User: The target is an RNA-binding protein from the Bacteroidota/Chlorobiota group, possibly a single domain of it, and the design is an 80-residue minibinder.

Target: MSASHKPQPIGNVLGALFQDRGYRQKIDESRAVDAWPRVAVAGAVRATESAWMREGVLTVKLRSSAWRHTLHLQREQWRQKINEHLGREVVREIVFR

Starting design: SKKELKKIEKELIEAFKKGDKEKAKKILNEAAKKGQNMFFRALGLAYSFAEKYGDDPENKEIRKVAIEVFKYFVDNKLKQ

Predicted starting complex, target first:
């Protein structure tokens, strides 16, 4: 089958473009930060003070110790949800502070 | 700020929908003047929008604009 004329998914086209120039990590990390409020439950989003990525670690700072504890107990599940939302393994570890 | 990023996202989405690559470039250049963090967050939001809508055959203009705009920045402006 000569189906090579079918357009690739745009995410693959754009991803390859950034990979060739060494910017894929910066893009993916920025997308991970913005993914947190999309995957988290409304209460956790309201409790989020800030979020940032450094060296594959997504840190989410919370103004509520109760939310901090609750999210920590399921940190691996939250890490997986974010990476599933992004379609690749971007977040290696999530920390709730 | 969160309000600033939301405004940038809205303007970028409107530019992509209209096929206005020059407006999209202008918006992203303005984000870059505010710092690399704001720039990469704006670029990431545009990436996610293009990924969500750019494979729909009815959105060929969104796909075209996205590819042209991202290539422009990769080729000419990501040296900061």
């Amino acid at each position: 089958m000569s189906a090579s004329h079918k357009p690739q998914p745009i995410g693959n086209v754009l991803g390859a473009l950034f990979q060739d120039r060494g910017y894929r990590q910066k893009i993916d990390e920025s997308r991970a930060v913005d993914a947190w409020p999309r995957v988290a439950v409304a209460g956790a989003v309201r409790a989020t003070e800030s979020a940032w990525m450094r060296e594959g670690v997504l840190t989410v700072k919370l103004r509520s110790s109760a939310w901090r504890h609750t999210l920590h107990l399921q940190r691996e599940q939250w890490r997986q949800k974010i990476n599933e939302h992004l379609g690749r393994e971007v977040v290696r570890e999530i920390v709730f502070r | 700020s969160k309000k600033e990023l939301k405004k940038i996202e809205k303007e970028l989405i409107e530019a992509f929908k209209k096929g206005d690559k020059e407006k999209a470039k202008k918006i992203l250049n303005e984000a870059a003047k505010k710092g690399q963090n704001m720039f990469f967050r704006a670029l990431g939001l545009a990436y996610s929008f293009a990924e969500k809508y750019g494979d729909d055959p009815e959105n060929k203009e969104i796909r075209k604009v996205a590819i042209e705009v991202f290539k422009y920045f990769v080729d000419n402006k990501l040296k900061q």

How does the design sit on the target?

Model: The structures and outcomes discussed here are computed predictions, plausible but not confirmed by measurement.

The binder mainly uses helices 3 and 4. Its F40, L43, Y47, I67, F70 and V74 cover a largely hydrophobic surface that includes target I10, V13, L14, L17, F18, Y23 and I27. At one end, binder D55 and R63 hydrogen-bond to the target backbone. Along the side, binder E51, R41 and E9 form salt bridges with target R31, D34 and R38, respectively.

Each step mutates the reference, meaning the best design so far, and is compared with it.

User: What does E51L do?

Model: It is predicted to be tolerated, with no gain, so the starting design remains the reference. E51, on helix 3, lies against target G11 and pairs with R31, whereas leucine only grazes that area. Binder Y47 also loses its hydrogen bonds to the target backbone. Neither these bonds nor the salt bridge appears essential.

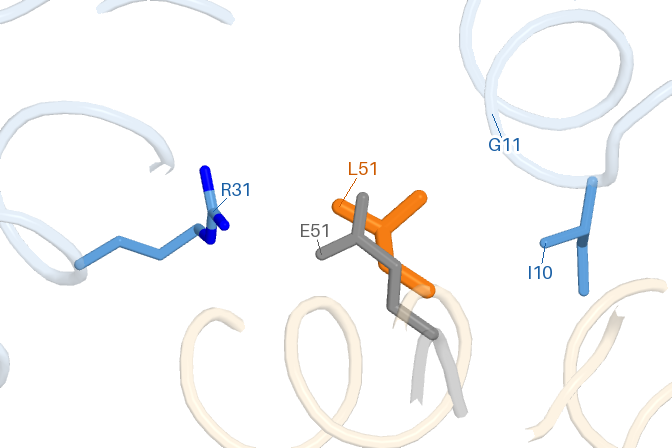
E51L beside target I10, G11 and R31, with the old side chain in gray, the new one in orange and target residues in blue. Each close-up shows one of several predicted models, with close polar atoms joined by dashes; some don't hold up in repeat predictions, and the text doesn't count them.

User: And L78F?

Model: Predicted binding is about the same, and the mutation is not kept. In the loop after helix 4, either side chain rests on target F18 and Y23. The larger ring finds no new partner.

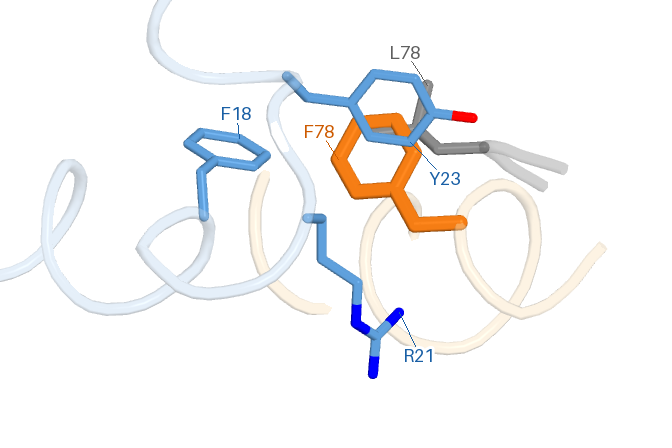
L78F with target F18, R21 and Y23.

User: What about R41D?

Model: This is a poorer predicted binder. R41 reaches from helix 3 to form a salt bridge with target D34, while aspartate hydrogen-bonds to target S30 instead. That bond probably cannot make up for the lost charge pair.

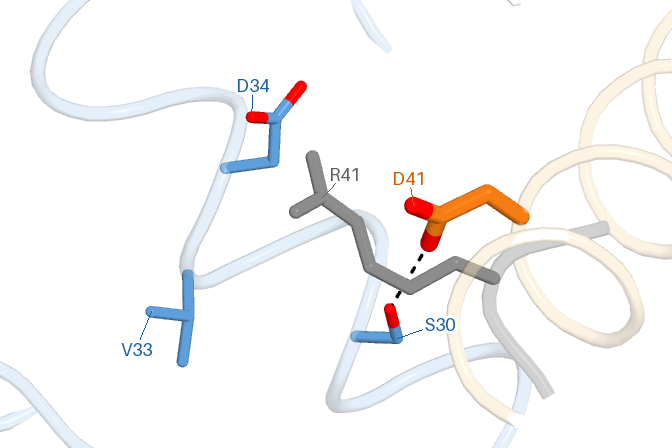
R41D with target S30, V33 and D34.

User: How does L43N/K71V fare?

Model: The pair is predicted to be damaging. L43, on helix 3, nestles against target F18 and I27, but asparagine only brushes I27. Position 71, on helix 4, has marginal contact with target L17 either way. Lost hydrophobic packing at 43 is the likelier cause, though this step does not separate the mutations.

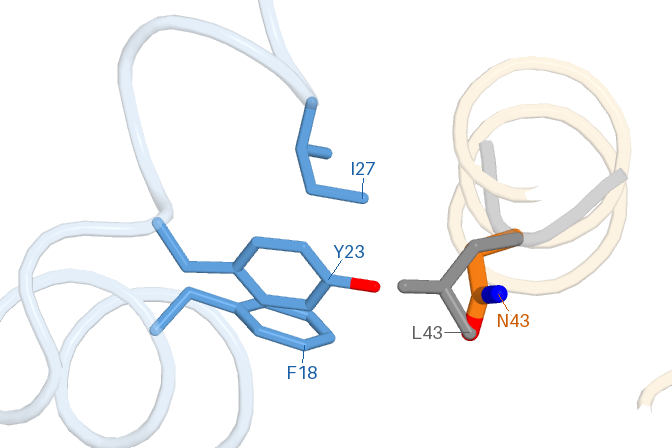
L43N with target F18, Y23 and I27.

User: What happens with Q36D/Y47D?

Model: Predicted binding holds level, and the reference stays. On helix 3, position 36 loses a faint contact with target K26. Y47 lies among target G11, L14, G15, F18, I27 and R31, hydrogen-bonding to both glycine backbones. Aspartate keeps only the I27 and R31 packing, but forms salt bridges with target R24, R31 and R88, despite the like charge of target D28 nearby. Binder E51 also pairs with R88. The new charge pairs may offset the lost ring.

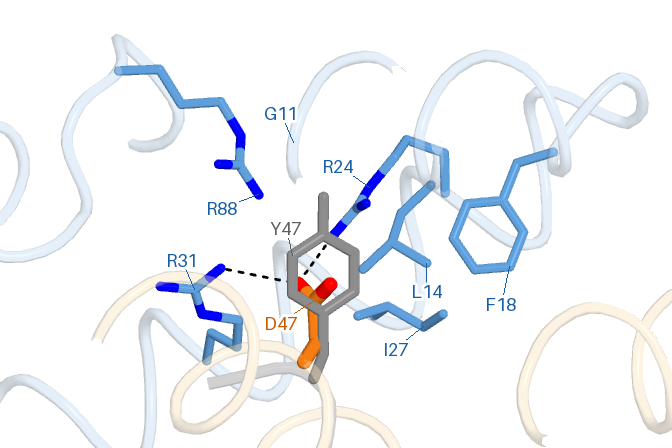
Y47D with target residues including F18, R24, R31 and R88.

User: And S48Q/D55S?

Model: The result is a much poorer predicted binder. Position 48, on helix 3, still hydrogen-bonds to target R31 and adds a bond to the backbone of target H85. In the following loop, serine keeps D55's bond to the target I10 backbone but loses its packing against P9 and I10. Binder L45 also leaves target D34, and binder Y47 loses its bond to target G15. These losses may contribute, but neither mutation can be singled out.

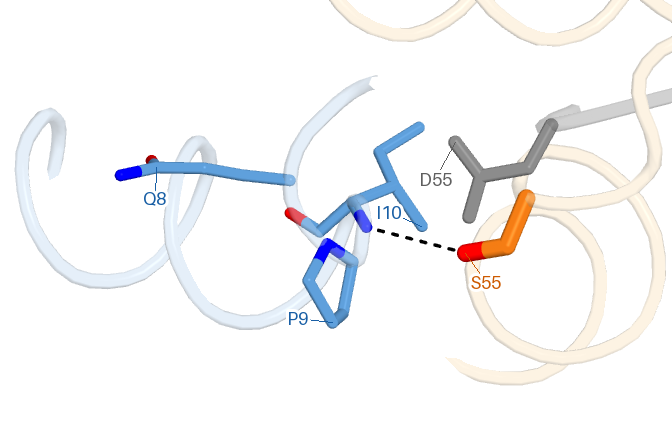
D55S with target Q8, P9 and I10.

User: What does A50P do?

Model: It is predicted to be damaging. A50 lightly touches target I10 and L14, and proline grazes only I10. Proline lacks the backbone hydrogen a helix needs, so it may distort helix 3. That would fit the loss of binder L45's contact with target D34 and binder Y47's bond to target G15.

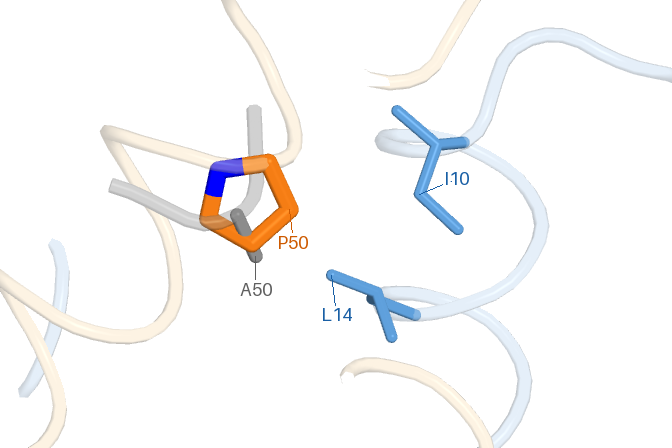
A50P with target I10 and L14.

User: What about E9T/D55F?

Model: This is a far poorer predicted binder, with no reliable placement on the target, so only the old contacts offer clues. E9, on helix 1, pairs with target R38, and D55 fits against target P9 and I10. Threonine removes a charge, while phenylalanine adds bulk and cannot make aspartate's side-chain hydrogen bonds. Either could matter.

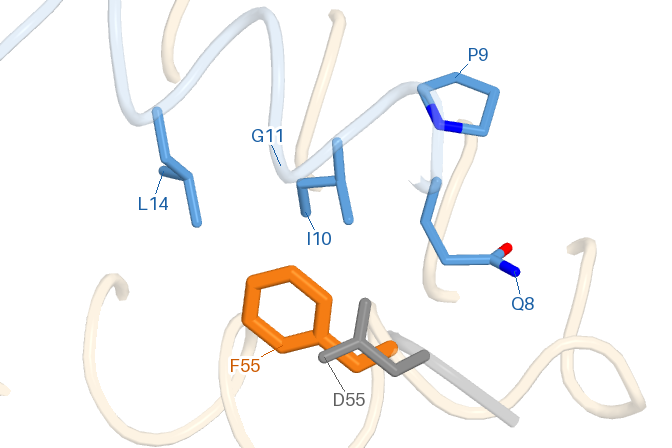
D55F with target Q8, P9, I10, G11 and L14.

User: How does Y47R fare?

Model: It is predicted to be severely damaging, and the model cannot settle on a bound arrangement. The tyrosine ring lies between the target's hydrophobic patch and its R31. Since aspartate is accommodated here by pairing with target arginines, repulsion from those arginines is a more plausible cause than loss of the ring alone.

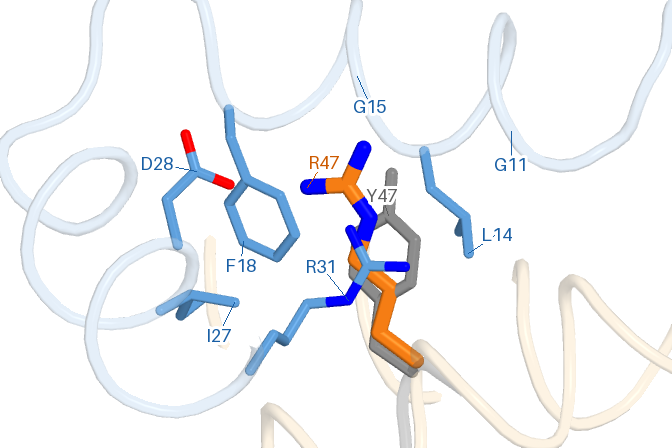
Y47R with target residues including L14, F18, D28 and R31.

User: And Q36F/L43R?

Model: Together they give a much poorer predicted binder, whose position on the target is uncertain. Q36 only skims target K26, whereas L43 sits against target F18 and I27. Burying a charge there is probably costly, although a role for Q36F cannot be excluded.

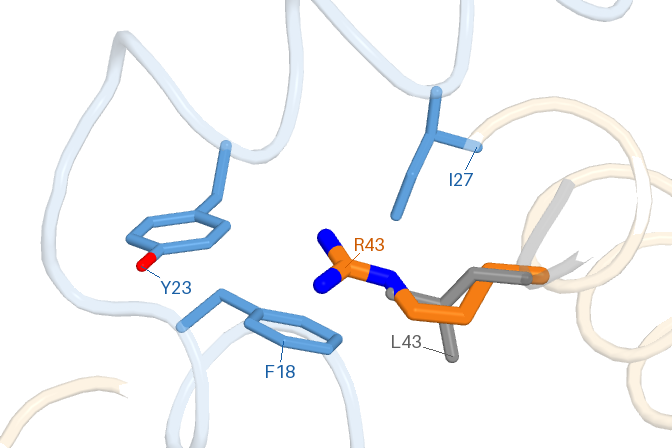
L43R with target F18, Y23 and I27.

User: What happens with R41N?

Model: The mutation is predicted to be damaging. Like aspartate, asparagine trades the salt bridge with target D34 for a hydrogen bond to target S30. Because a neutral residue also falls short, the shared problem seems to be the absence of the long, positive side chain.

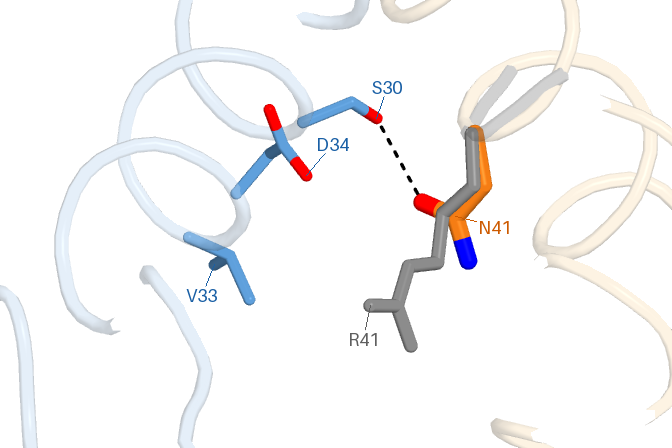
R41N with target S30, V33 and D34.

User: What about L5A/R63S?

Model: That design is a poorer predicted binder. On helix 1, position 5 loses a slight contact with target D34. On helix 4, serine still touches target I10 but lacks R63's hydrogen bond to the target Q8 backbone. Losing that bond may outweigh a new contact between binder A66 and target L14, but L5A could contribute too.

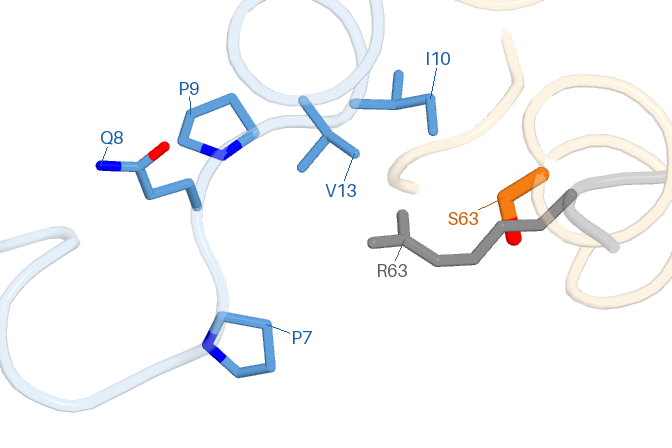
R63S with target P7, Q8, P9, I10 and V13.

User: How does F40N/E51K compare?

Model: The pair is predicted to be tolerated, and the reference is unchanged. F40, on helix 3, spans target Y23, K26 and I27. Asparagine keeps only Y23 but hydrogen-bonds to it, as does binder Q36. Lysine at 51 stays against target G11 and bonds to the backbone of target L86, while placing a like charge near target R31. The new hydrogen bonds may balance the lost packing and salt bridge.

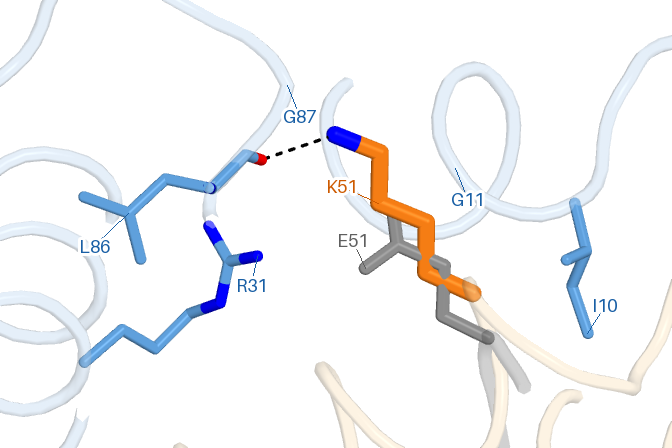
E51K with target I10, G11, R31, L86 and G87.

User: And L78N?

Model: It is predicted to be neutral and is not carried forward. Asparagine gives up leucine's contacts with target F18 and Y23, while binder L43 picks up Y23 and binder K71 settles against target L17. With phenylalanine also tolerated, this loop position appears permissive.

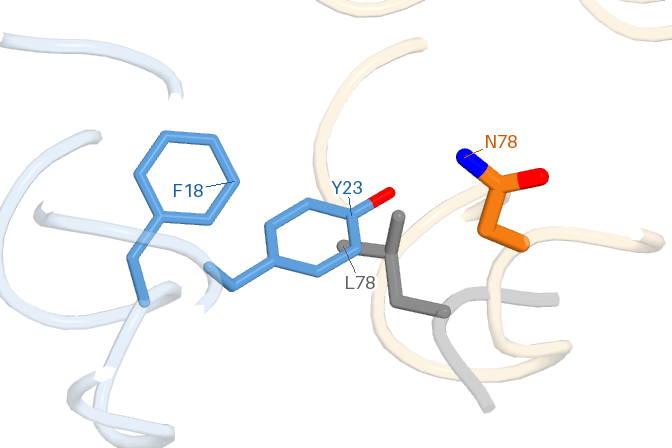
L78N with target F18 and Y23.

User: What does G44R do?

Model: It makes a far poorer predicted binder, with no dependable model of the complex. G44 sits on helix 3, just touching target R31. Arginine probably crowds this close approach and brings positive charges together.

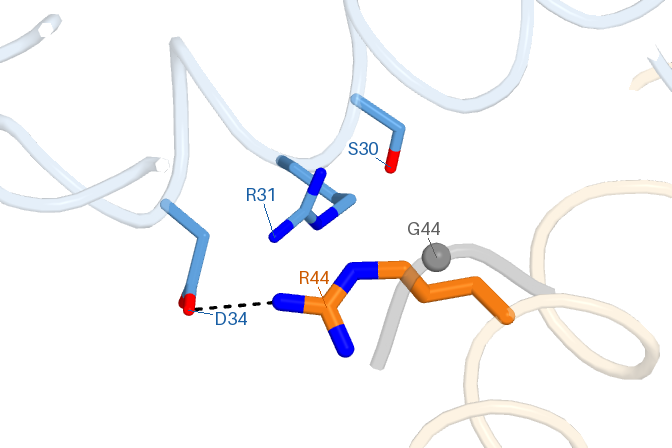
G44R with target S30, R31 and D34.

User: What about K52D/V74I?

Model: This is a better predicted binder and becomes the reference. K52, on helix 3, has no stable target contact, but aspartate forms a salt bridge with target R38. On helix 4, isoleucine covers target L17, F18 and R21 just as valine does, perhaps more fully with its extra carbon. Binder K71 gains contact with L17, while binder L43 loses target I27 and binder S48 loses its bond to target R31. The benefit could come from charge matching, packing or both.

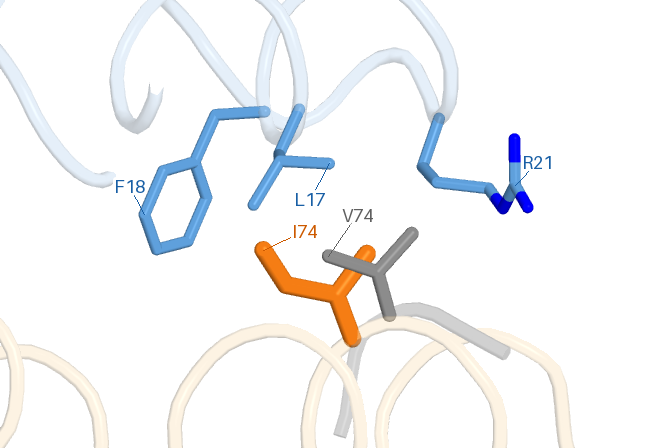
V74I with target L17, F18 and R21.

User: How does E51W/D75E fare?

Model: Against the new reference, the pair is predicted to be damaging. Tryptophan gives up the salt bridge with target R31 and spreads over target G11, L14, L86 and G87. Binder Y47 loses G11 and binder L43 loses target F18, although a few contacts form elsewhere. On helix 4, the longer glutamate fails to keep D75's salt bridge with target R21. Other replacements at 51 are tolerated, so tryptophan's bulk or the lost R21 pairing is a likelier cause than the lost R31 pairing.

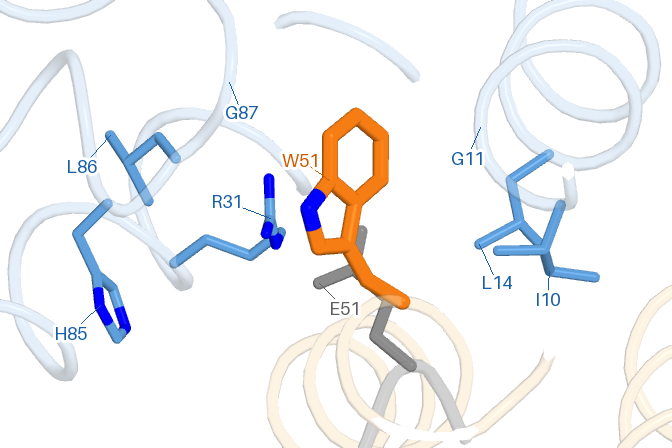
E51W with target residues including G11, L14, R31 and L86.

User: And Y47F?

Model: It is predicted to be advantageous, and joins K52D/V74I in the reference. Removing the hydroxyl ends the hydrogen bonds to target G11 and G15. The ring leaves target I27 but stays against G11, L14, G15, F18 and R31. Elsewhere, binder S48 regains its bond to target R31, binder R41 shifts its packing from target S30 to D34, and the binder I74 backbone bonds to target R21. Binder D52 loses its salt bridge. The hydroxyl's bonds may not repay the cost of taking it out of water.

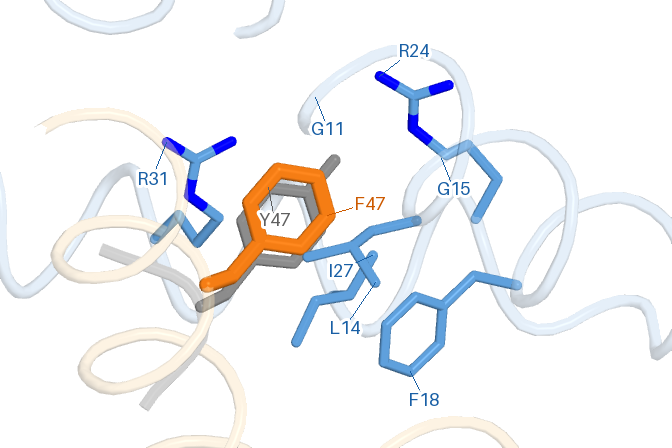
Y47F with target residues including G11, L14, G15, F18 and R31.

User: What happens with L45V?

Model: The design is a poorer predicted binder, so leucine stays. L45, on helix 3, leans on target D34, which the shorter valine scarcely reaches. Binder R41 also loses its packing there, and binder K2 loses a bond to the target T48 backbone. Reduced reach, perhaps with valine's weaker preference for helices, could explain this.

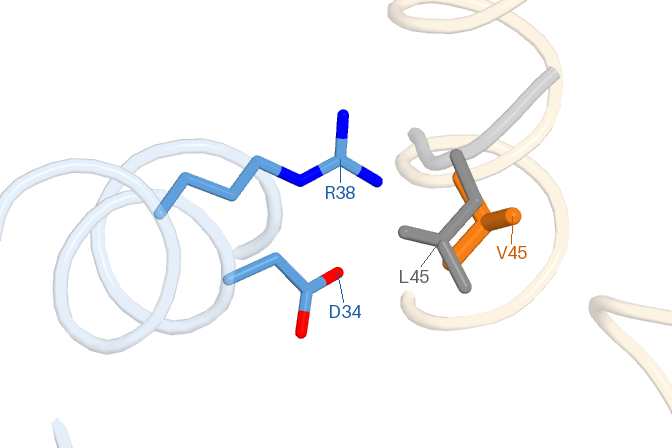
L45V with target D34 and R38.

User: Which design comes out best overall?

Model: The one carrying Y47F/K52D/V74I. It is a far better predicted binder than the start, with a confidently modelled interface.

Final design: SKKELKKIEKELIEAFKKGDKEKAKKILNEAAKKGQNMFFRALGLAFSFAEDYGDDPENKEIRKVAIEVFKYFIDNKLKQ

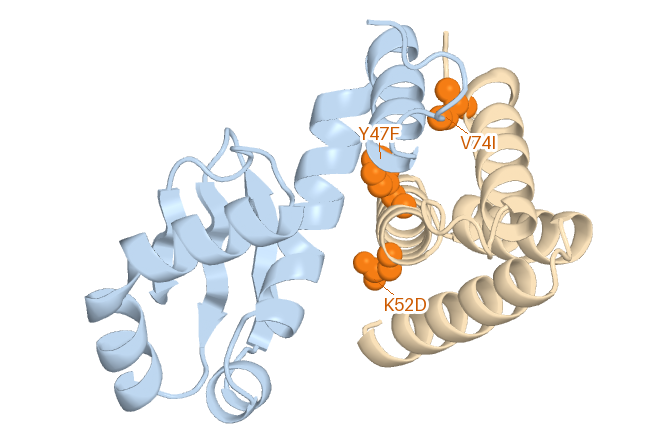
The final complex, with the target in pale blue, the binder in pale orange and the Y47F/K52D/V74I side chains as orange spheres.

User: What does this target want from a binder?

Model: The predictions favor hydrophobic cover for the target surface around L14, L17 and F18. That means phenylalanine at binder position 47, supported by L43 and I74, and by I67 and F70, which no step varies. Isoleucine at 74 and aspartate at 52 are favored as a pair, with their separate contributions unknown.

Around that core, they favor a long positive side chain at binder 41 and leucine at 45, both facing target D34. Binder D55 and R63 against the target backbone, and E9 and D75 opposite target arginines, also seem worth keeping, though that evidence comes from paired mutations. Binder positions 78 and, within limits, 40 and 51 allow more variety.

The predictions argue against arginine at binder 44 or 47 near target R31, against proline at 50 within helix 3, and, less certainly, against polar or charged side chains at 43, where the target offers a hydrophobic surface.